Q: The target is the putative phospholipid ABC transporter substrate binding periplasmic protein MlaB from Atlantibacter.

Target sequence: MADNLTWLREDDRLILRGELDQETVGALWEKREAAMSEVSVIDLYAIDRVDTSGLAMLLHLVQIGRQGGKHVSLAGISDKLTTLAKLYNLPADLIPVATS

Starting nanobody: QVQLQESGGGLVQAGGSLRLSCAASGRLLVFYNVGWYRQAPGKEREFVATINILAGTDYADSVKGRFTISRDNAKNTVYLQMNSLKPEDTAVYYCAAVDFPPGLRLPRRAEEYDYWGQGTQVTVSS

Co-folded model of the target and the binder:
Amino acid sequence: MADNLTWLREDDRLILRGELDQETVGALWEKREAAMSEVSVIDLYAIDRVDTSGLAMLLHLVQIGRQGGKHVSLAGISDKLTTLAKLYNLPADLIPVATS
Amino acid sequence: QVQLQESGGGLVQAGGSLRLSCAASGRLLVFYNVGWYRQAPGKEREFVATINILAGTDYADSVKGRFTISRDNAKNTVYLQMNSLKPEDTAVYYCAAVDFPPGLRLPRRAEEYDYWGQGTQVTVSS
Repeated sequence: MADNLTWLREDDRLILRGELDQETVGALWEKREAAMSEVSVIDLYAIDRVDTSGLAMLLHLVQIGRQGGKHVSLAGISDKLTTLAKLYNLPADLIPVATS
Repeated sequence: QVQLQESGGGLVQAGGSLRLSCAASGRLLVFYNVGWYRQAPGKEREFVATINILAGTDYADSVKGRFTISRDNAKNTVYLQMNSLKPEDTAVYYCAAVDFPPGLRLPRRAEEYDYWGQGTQVTVSS
């Protein structure tokens, strides 16, 4: 389905699955505070598609975690997401990439 | 894809205050840059204020210190709080939105905005 986005928690990781785009971000936005509680890593390995709304959603999730005192990083960043972030000239500290 | 509706305009005496609202349907405004513009009769449309997706703001010099742009994400609404109003603030006020631009810029030019509301009249009497 075009609005297929799910998420779950494993320890301090928020694992996103499916599509992260203008059709799907609304549900996550509604639950954003609960989803980000005690999260330090946003896991994107199972994200198949991302657009500019998806990018904006991730920026907000990182900020939510920082406001809660967490150092939040992104794991599993695709080539498409990297290209989109570079195209939008985003500061590196707003898209903190996890190192293995 | 996003539809905008302004409200909160009206008649007010000089020195008074009004709060304009820009409500959206179709998409969440938190993912858009939102700006306010105004147009008085016989004049060009003028930039008033803008807010980006991370709540960075910019204002026209003529309104700095008197007007405040803000957003309420729960209500999917952007506000323009207008204090210490002057007769020269009389105009139709428009809200506008665009997908956030590269570098998280705060666009001032009306041509950079894709979606527009219908406007709300603000009249400040002396």

A: All structures and outcomes here come from computation and interface scoring, not from experiment.

Q: With each chain numbered sequentially, round one changes the binder's Phe31 to Val and Leu54 to Ile. What happens?

A: The variant is inferior by the score, so the starting nanobody remains the working design. Phe31 in CDR1 lies against the target's helical residues Val25, Trp29, Ala56, Met57 and His60, while Leu54 in CDR2 meets target Leu94. No reliable pose emerges for the variant, but valine may be too small to replace the ring.

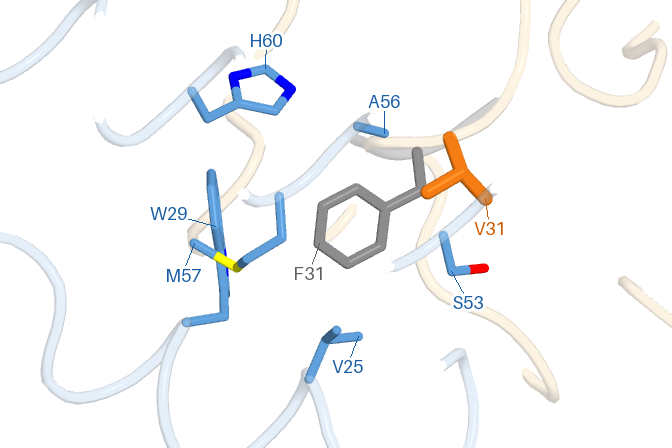
Phe31 to Val, with the old side chain gray, the new one orange, and target residues including Trp29, Met57 and His60 blue. In every panel, a dashed line is a polar contact in that particular model; the text counts only contacts that most of the models share.

Q: What about Arg27 to Lys with Pro102 to Ile?

A: That pair is inferior by the score. Arg27 in CDR1 hydrogen-bonds to Gln22 and forms a salt bridge with Glu23, both in a target loop, and Pro102 in CDR3 rests on target Tyr88. Lysine keeps the charge but offers fewer hydrogen-bond donors, a possible cost that the uncertain pose cannot confirm.

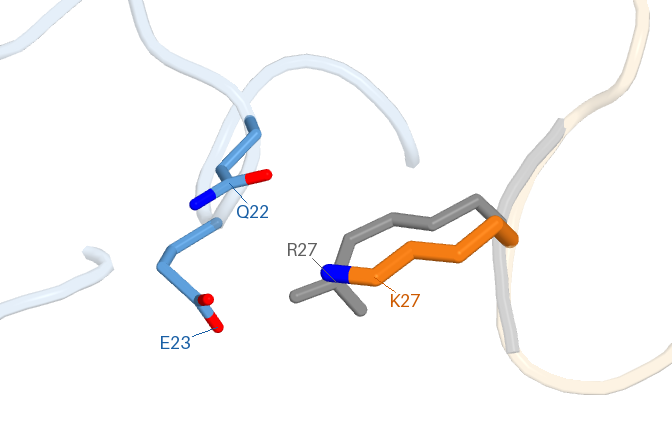
Arg27 to Lys near target Gln22 and Glu23, overlaid on the earlier pose.

Q: And Arg27 to Gly with Pro102 to Arg?

A: By the score, this is also inferior. The variant cannot be placed with confidence, but glycine has no side chain to pair with target Glu23. The arginine at binder position 102 may contribute too.

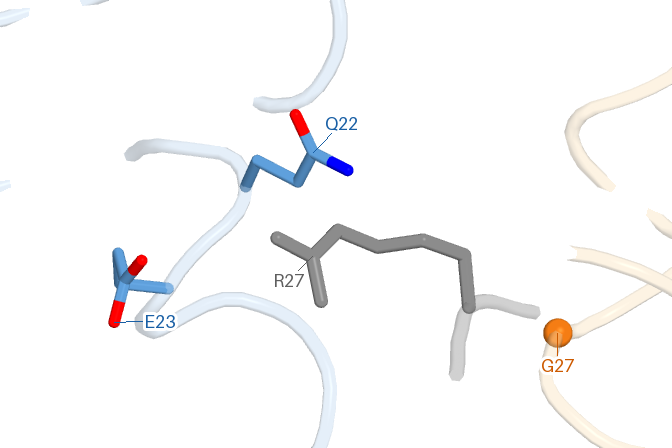
Arg27 to Gly beside target Gln22 and Glu23.

Q: Round four tries Leu28 to Tyr and Val30 to Thr. How does it fare?

A: It is inferior by the score. Both original CDR1 residues lean on target Trp29, and Val30 also touches target His60 and makes a backbone hydrogen bond to it. The new contacts are unresolved, though added hydroxyls may suit this largely nonpolar patch poorly.

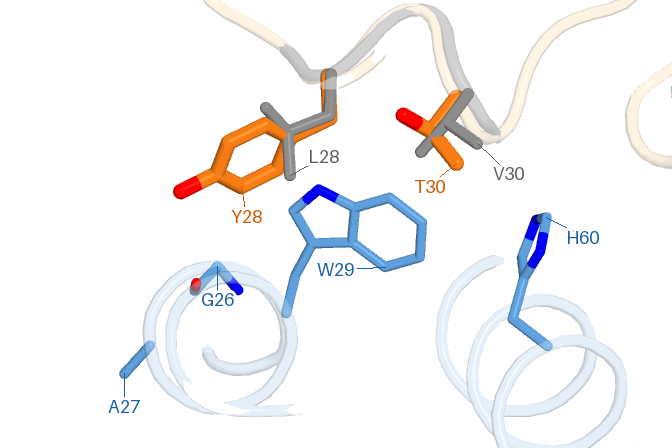
Leu28 to Tyr and Val30 to Thr near target Trp29 and His60, superimposed on the earlier pose.

Q: What do Ile53 to Gln and Pro102 to Tyr do?

A: They give a design that is inferior by the score, with no dependable pose. Ile53 in CDR2 sits against target Ala56 and has a backbone hydrogen bond to target His60. Glutamine may be too polar there, or the new tyrosine may crowd target Tyr88.

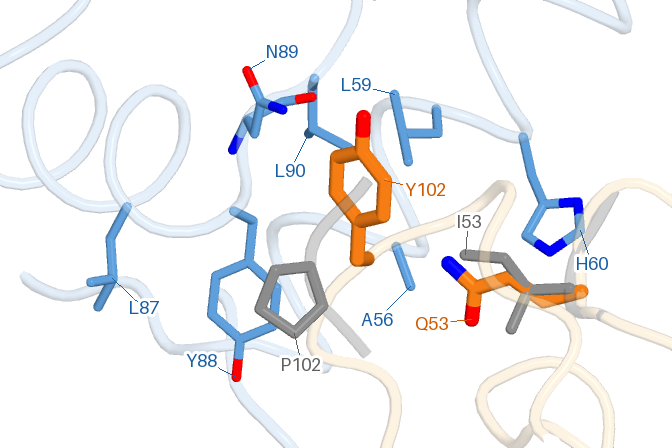
Ile53 to Gln and Pro102 to Tyr on the earlier pose, with target Ala56, His60 and Tyr88.

Q: How about Pro101 to Gly and Leu106 to Pro, both in CDR3?

A: The result is inferior by the score. Pro101 only grazes target Tyr88, Leu106 makes no lasting contact, and the variant's placement is uncertain, so contacts explain little. Both mutations could alter the loop's shape.

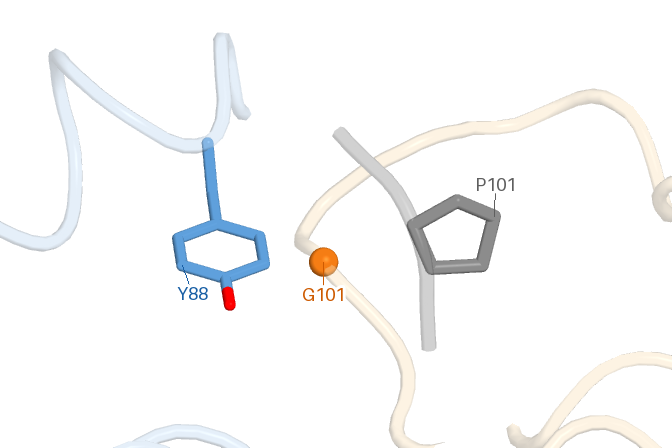
Pro101 to Gly beside target Tyr88, overlaid on the earlier pose.

Q: Round seven changes Val34 to Thr and Pro101 to Thr. What follows?

A: This variant is superior by the score and becomes the working design, carrying both mutations. The contacts do not explain why: position 34 in CDR1 has no consistent target contact before or after, and Thr101 brushes target Tyr88 as proline does.

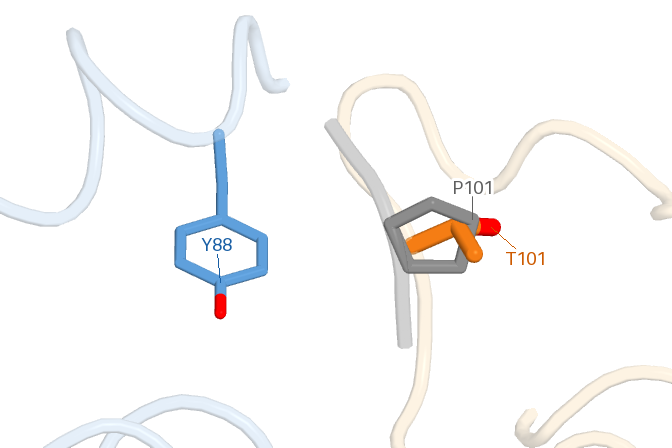
Pro101 to Thr next to target Tyr88.

Q: From there, what about Thr101 to Asn and Leu104 to Ile?

A: Against the new working design, it is inferior by the score. Asn101 still skims target Tyr88, but position 104 in CDR3 trades packing against target Leu90 for a faint touch on Leu94. The binder's Gly103 also loses its backbone hydrogen bond with target Tyr88. Isoleucine branches closer to the backbone, which may shift the loop.

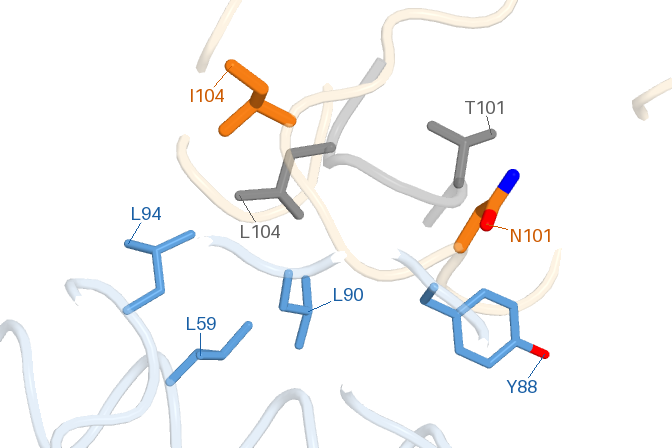
Thr101 to Asn and Leu104 to Ile, with target Tyr88, Leu90 and Leu94.

Q: What comes of Phe100 to Tyr with Leu104 to Lys?

A: That design is far inferior by the score. Phe100 in CDR3 nestles among the target's Thr52, Leu55, Ala56 and Tyr88, and Leu104 covers target Leu90. No trustworthy pose results, but burying a hydroxyl or a charge on this mostly hydrophobic surface is probably costly.

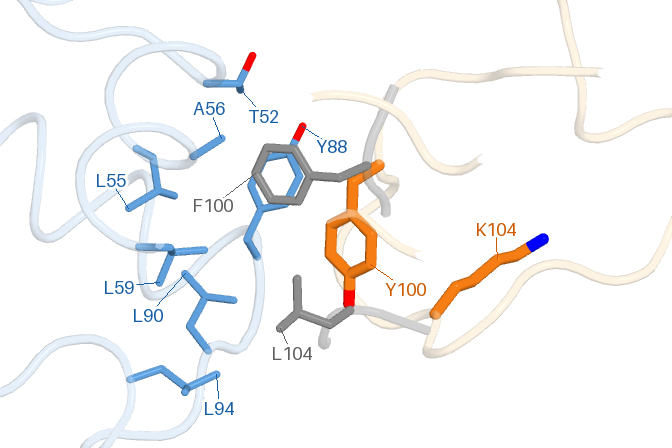
Phe100 to Tyr and Leu104 to Lys on the earlier pose, near target Leu55, Tyr88 and Leu90.

Q: Round ten pairs Phe31 to Leu with Thr101 to Val. How does it compare?

A: By the score it is far inferior, and its pose is unsettled. Leucine is hydrophobic but may not reproduce the flat ring's fit against target Val25, Ala56, Met57 and His60. Valine also removes a hydroxyl near target Tyr88, so the blame cannot be assigned.

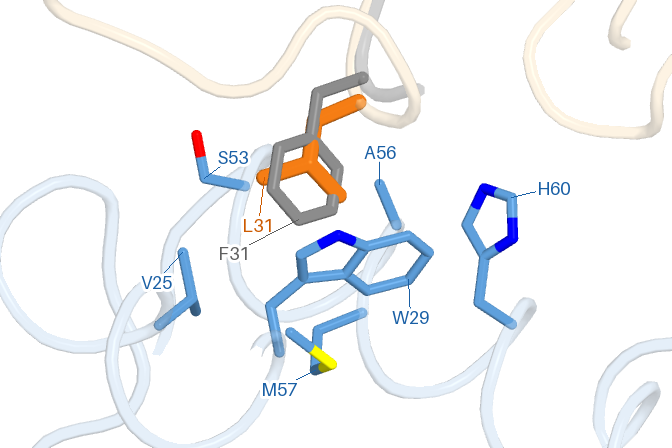
Phe31 to Leu among target Val25, Ala56, Met57 and His60.

Q: And Val30 to Ile with Leu104 to Val?

A: These mutations leave the design far inferior by the score, without a clear pose. Isoleucine adds bulk where Val30 meets target Trp29 and bonds through its backbone to target His60, while valine shortens the reach toward target Leu90. Shape seems to matter as well as hydrophobicity.

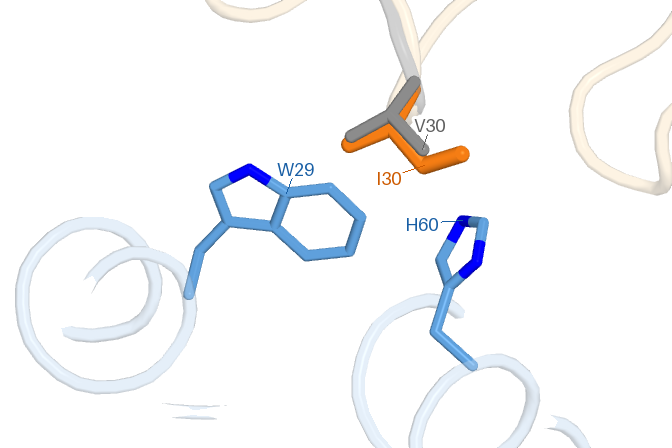
Val30 to Ile near target Trp29 and His60, superimposed on the earlier pose.

Q: What is the effect of Leu28 to Val and Tyr32 to Phe?

A: The pair is far inferior by the score. The shorter valine may lose Leu28's hold on target Trp29. Tyr32 has no persistent target contact, though its hydroxyl could support CDR1 internally. The modelled pose is too doubtful to decide.

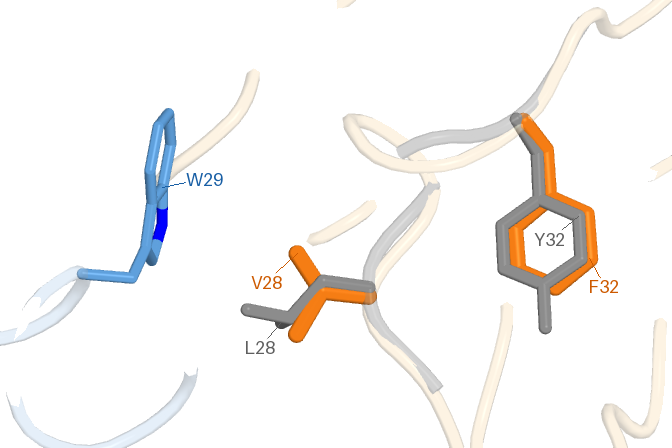
Leu28 to Val and Tyr32 to Phe on the earlier pose, with target Trp29.

Q: Round thirteen makes Ile53 to Trp and Gly103 to Tyr. What happens?

A: It is far inferior by the score and yields no convincing placement. Tryptophan may overfill the space where Ile53 meets target Ala56. Gly103 shares a backbone hydrogen bond with target Tyr88, and tyrosine may not accommodate the same loop geometry.

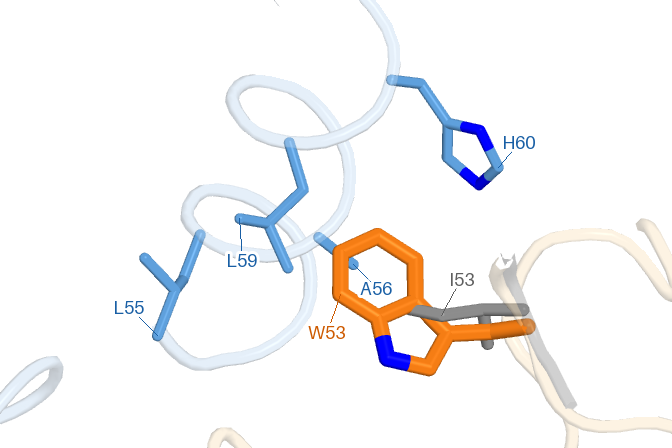
Ile53 to Trp near target Ala56, Leu59 and His60, overlaid on the earlier pose.

Q: How do Phe31 to Tyr and Phe100 to Trp fare?

A: Together they are far inferior by the score. Both phenylalanines press on the target helix around Ala56, and both replacements are larger and more polar. Crowding is plausible, although the new contacts cannot be established.

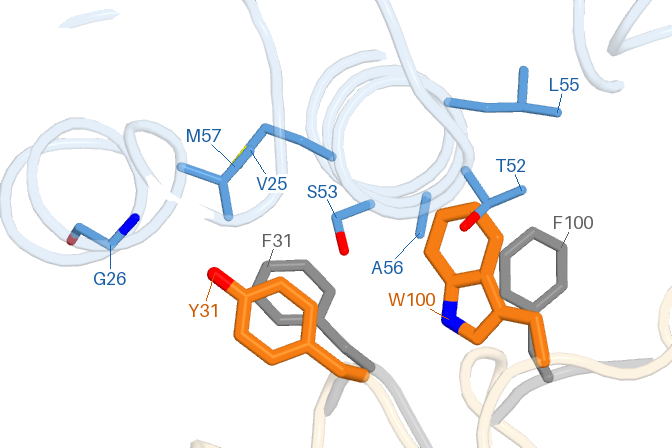
Phe31 to Tyr and Phe100 to Trp on the earlier pose, with target Val25, Thr52, Ala56 and Met57.

Q: What about Phe100 to Leu and Pro102 to Ala?

A: This variant is far superior by the score, and both mutations join the working design. Leu100 keeps the target's Leu55, Ala56 and Tyr88, gives up Thr52, and gains Leu59 and Leu90. Ala102 loses proline's contact with target Tyr88, and Gly103 loses its hydrogen bond to that residue.

Elsewhere, the binder's Ile53, Leu54 and Thr101 gain packing against target His60, Leu59 and Tyr88, respectively. Leucine may fit this leucine-rich surface more closely, and removing proline may let CDR3 settle, but neither mutation is tested alone.

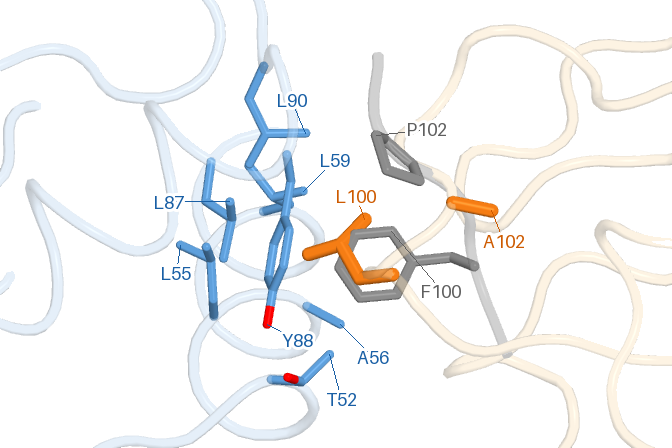
Phe100 to Leu and Pro102 to Ala, with target Leu55, Leu59, Tyr88 and Leu90.

Q: On that background, what do Phe31 to Leu and Thr101 to Ile give?

A: A design that is far inferior by the score, with no reliable pose. Phe31 spans target Val25, Trp29, Ala56, Met57 and His60, and Thr101 now rests on target Tyr88. The result again suggests the ring matters, though position 101 changes alongside it, as in round ten.

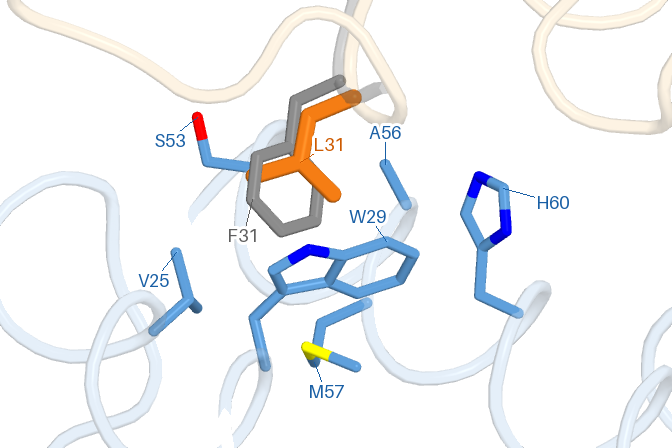
Phe31 to Leu beside target Val25, Trp29, Met57 and His60.

Q: And Leu54 to Trp with Thr101 to Ile?

A: By the score, that is far inferior. Leu54 touches target Leu59, His60, Gln63 and Leu94, whereas tryptophan retains only Leu59. Ile101 stays against target Tyr88, but the binder's Leu100 loses target Leu90. The bulky ring may fit poorly and disturb neighbouring packing.

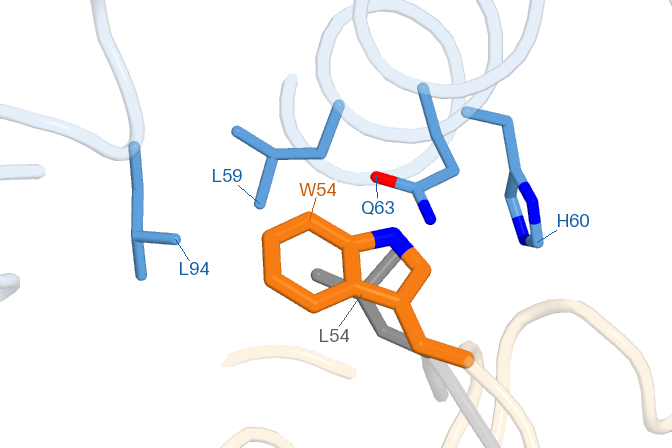
Leu54 to Trp, with target Leu59, His60, Gln63 and Leu94.

Q: Round eighteen tries Thr101 to Gly and Leu104 to Tyr. What is the outcome?

A: It is far inferior by the score, and its placement is unclear. Glycine removes the side chain beside target Tyr88 and may loosen CDR3, while tyrosine may be too large for leucine's spot on target Leu90.

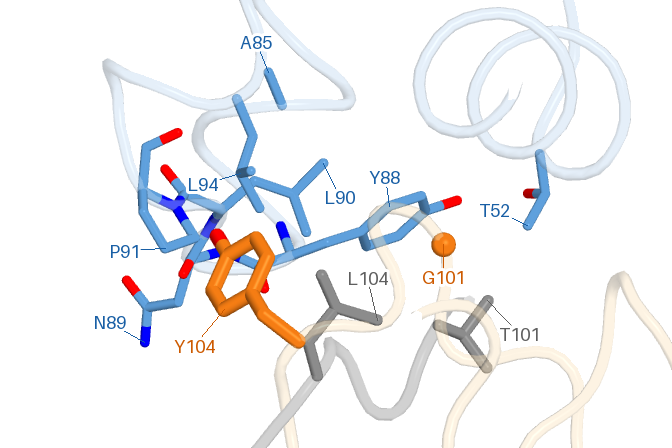
Thr101 to Gly and Leu104 to Tyr near target Tyr88 and Leu90, superimposed on the earlier pose.

Q: What happens with Arg27 to His and Thr101 to Val?

A: The pair is far inferior by the score. His27 lies against target Gln22 and hydrogen-bonds to its backbone, but the salt bridge to target Glu23 disappears, as expected for a shorter, mostly neutral side chain. Val101 only grazes target Tyr88, where threonine packs. Either loss could matter.

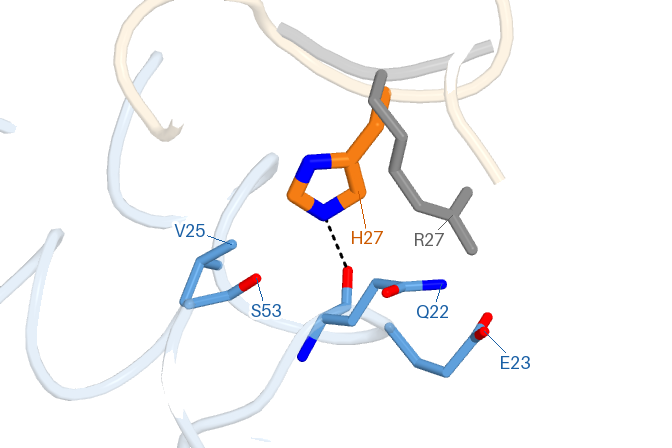
Arg27 to His beside target Gln22 and Glu23.

Q: Which design is best overall?

A: The one from round fifteen, which carries Val34 to Thr, Phe100 to Leu, Pro101 to Thr and Pro102 to Ala. It is far superior to the start by the score, and its interface is predicted with confidence.

Final sequence: QVQLQESGGGLVQAGGSLRLSCAASGRLLVFYNTGWYRQAPGKEREFVATINILAGTDYADSVKGRFTISRDNAKNTVYLQMNSLKPEDTAVYYCAAVDLTAGLRLPRRAEEYDYWGQGTQVTVSS

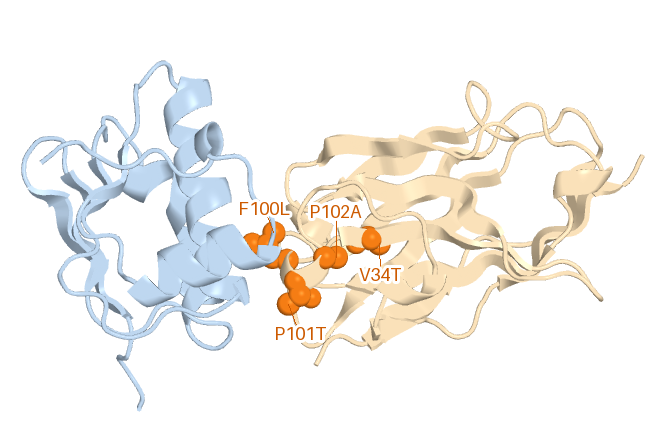
The final complex, with the target pale blue, the binder pale orange, and side chains that differ from the start as orange spheres.

Q: What does this target want from a binder?

A: The predictions favor closely fitted hydrophobic side chains on the target's helices, plus Arg27 pairing with target Gln22 and Glu23. In CDR1, they favor Leu28 and Val30 against target Trp29, with Phe31 reaching from there to target Ala56, Met57 and His60. In CDR2, the aliphatic Ile53 and Leu54 suit the surface around target His60. In CDR3, they favor Leu100 among target Leu55, Leu59 and Tyr88, Thr101 against that tyrosine, a small Ala102, and Leu104 on target Leu90.

Because mutations come in pairs, each preference is an inference. Overall, the predictions argue against losing the salt bridge, replacing Phe31, trimming Leu28 or Leu104, adding polar groups at hydrophobic contacts, or putting large aromatics at binder positions 53, 54, 100, 103 and 104.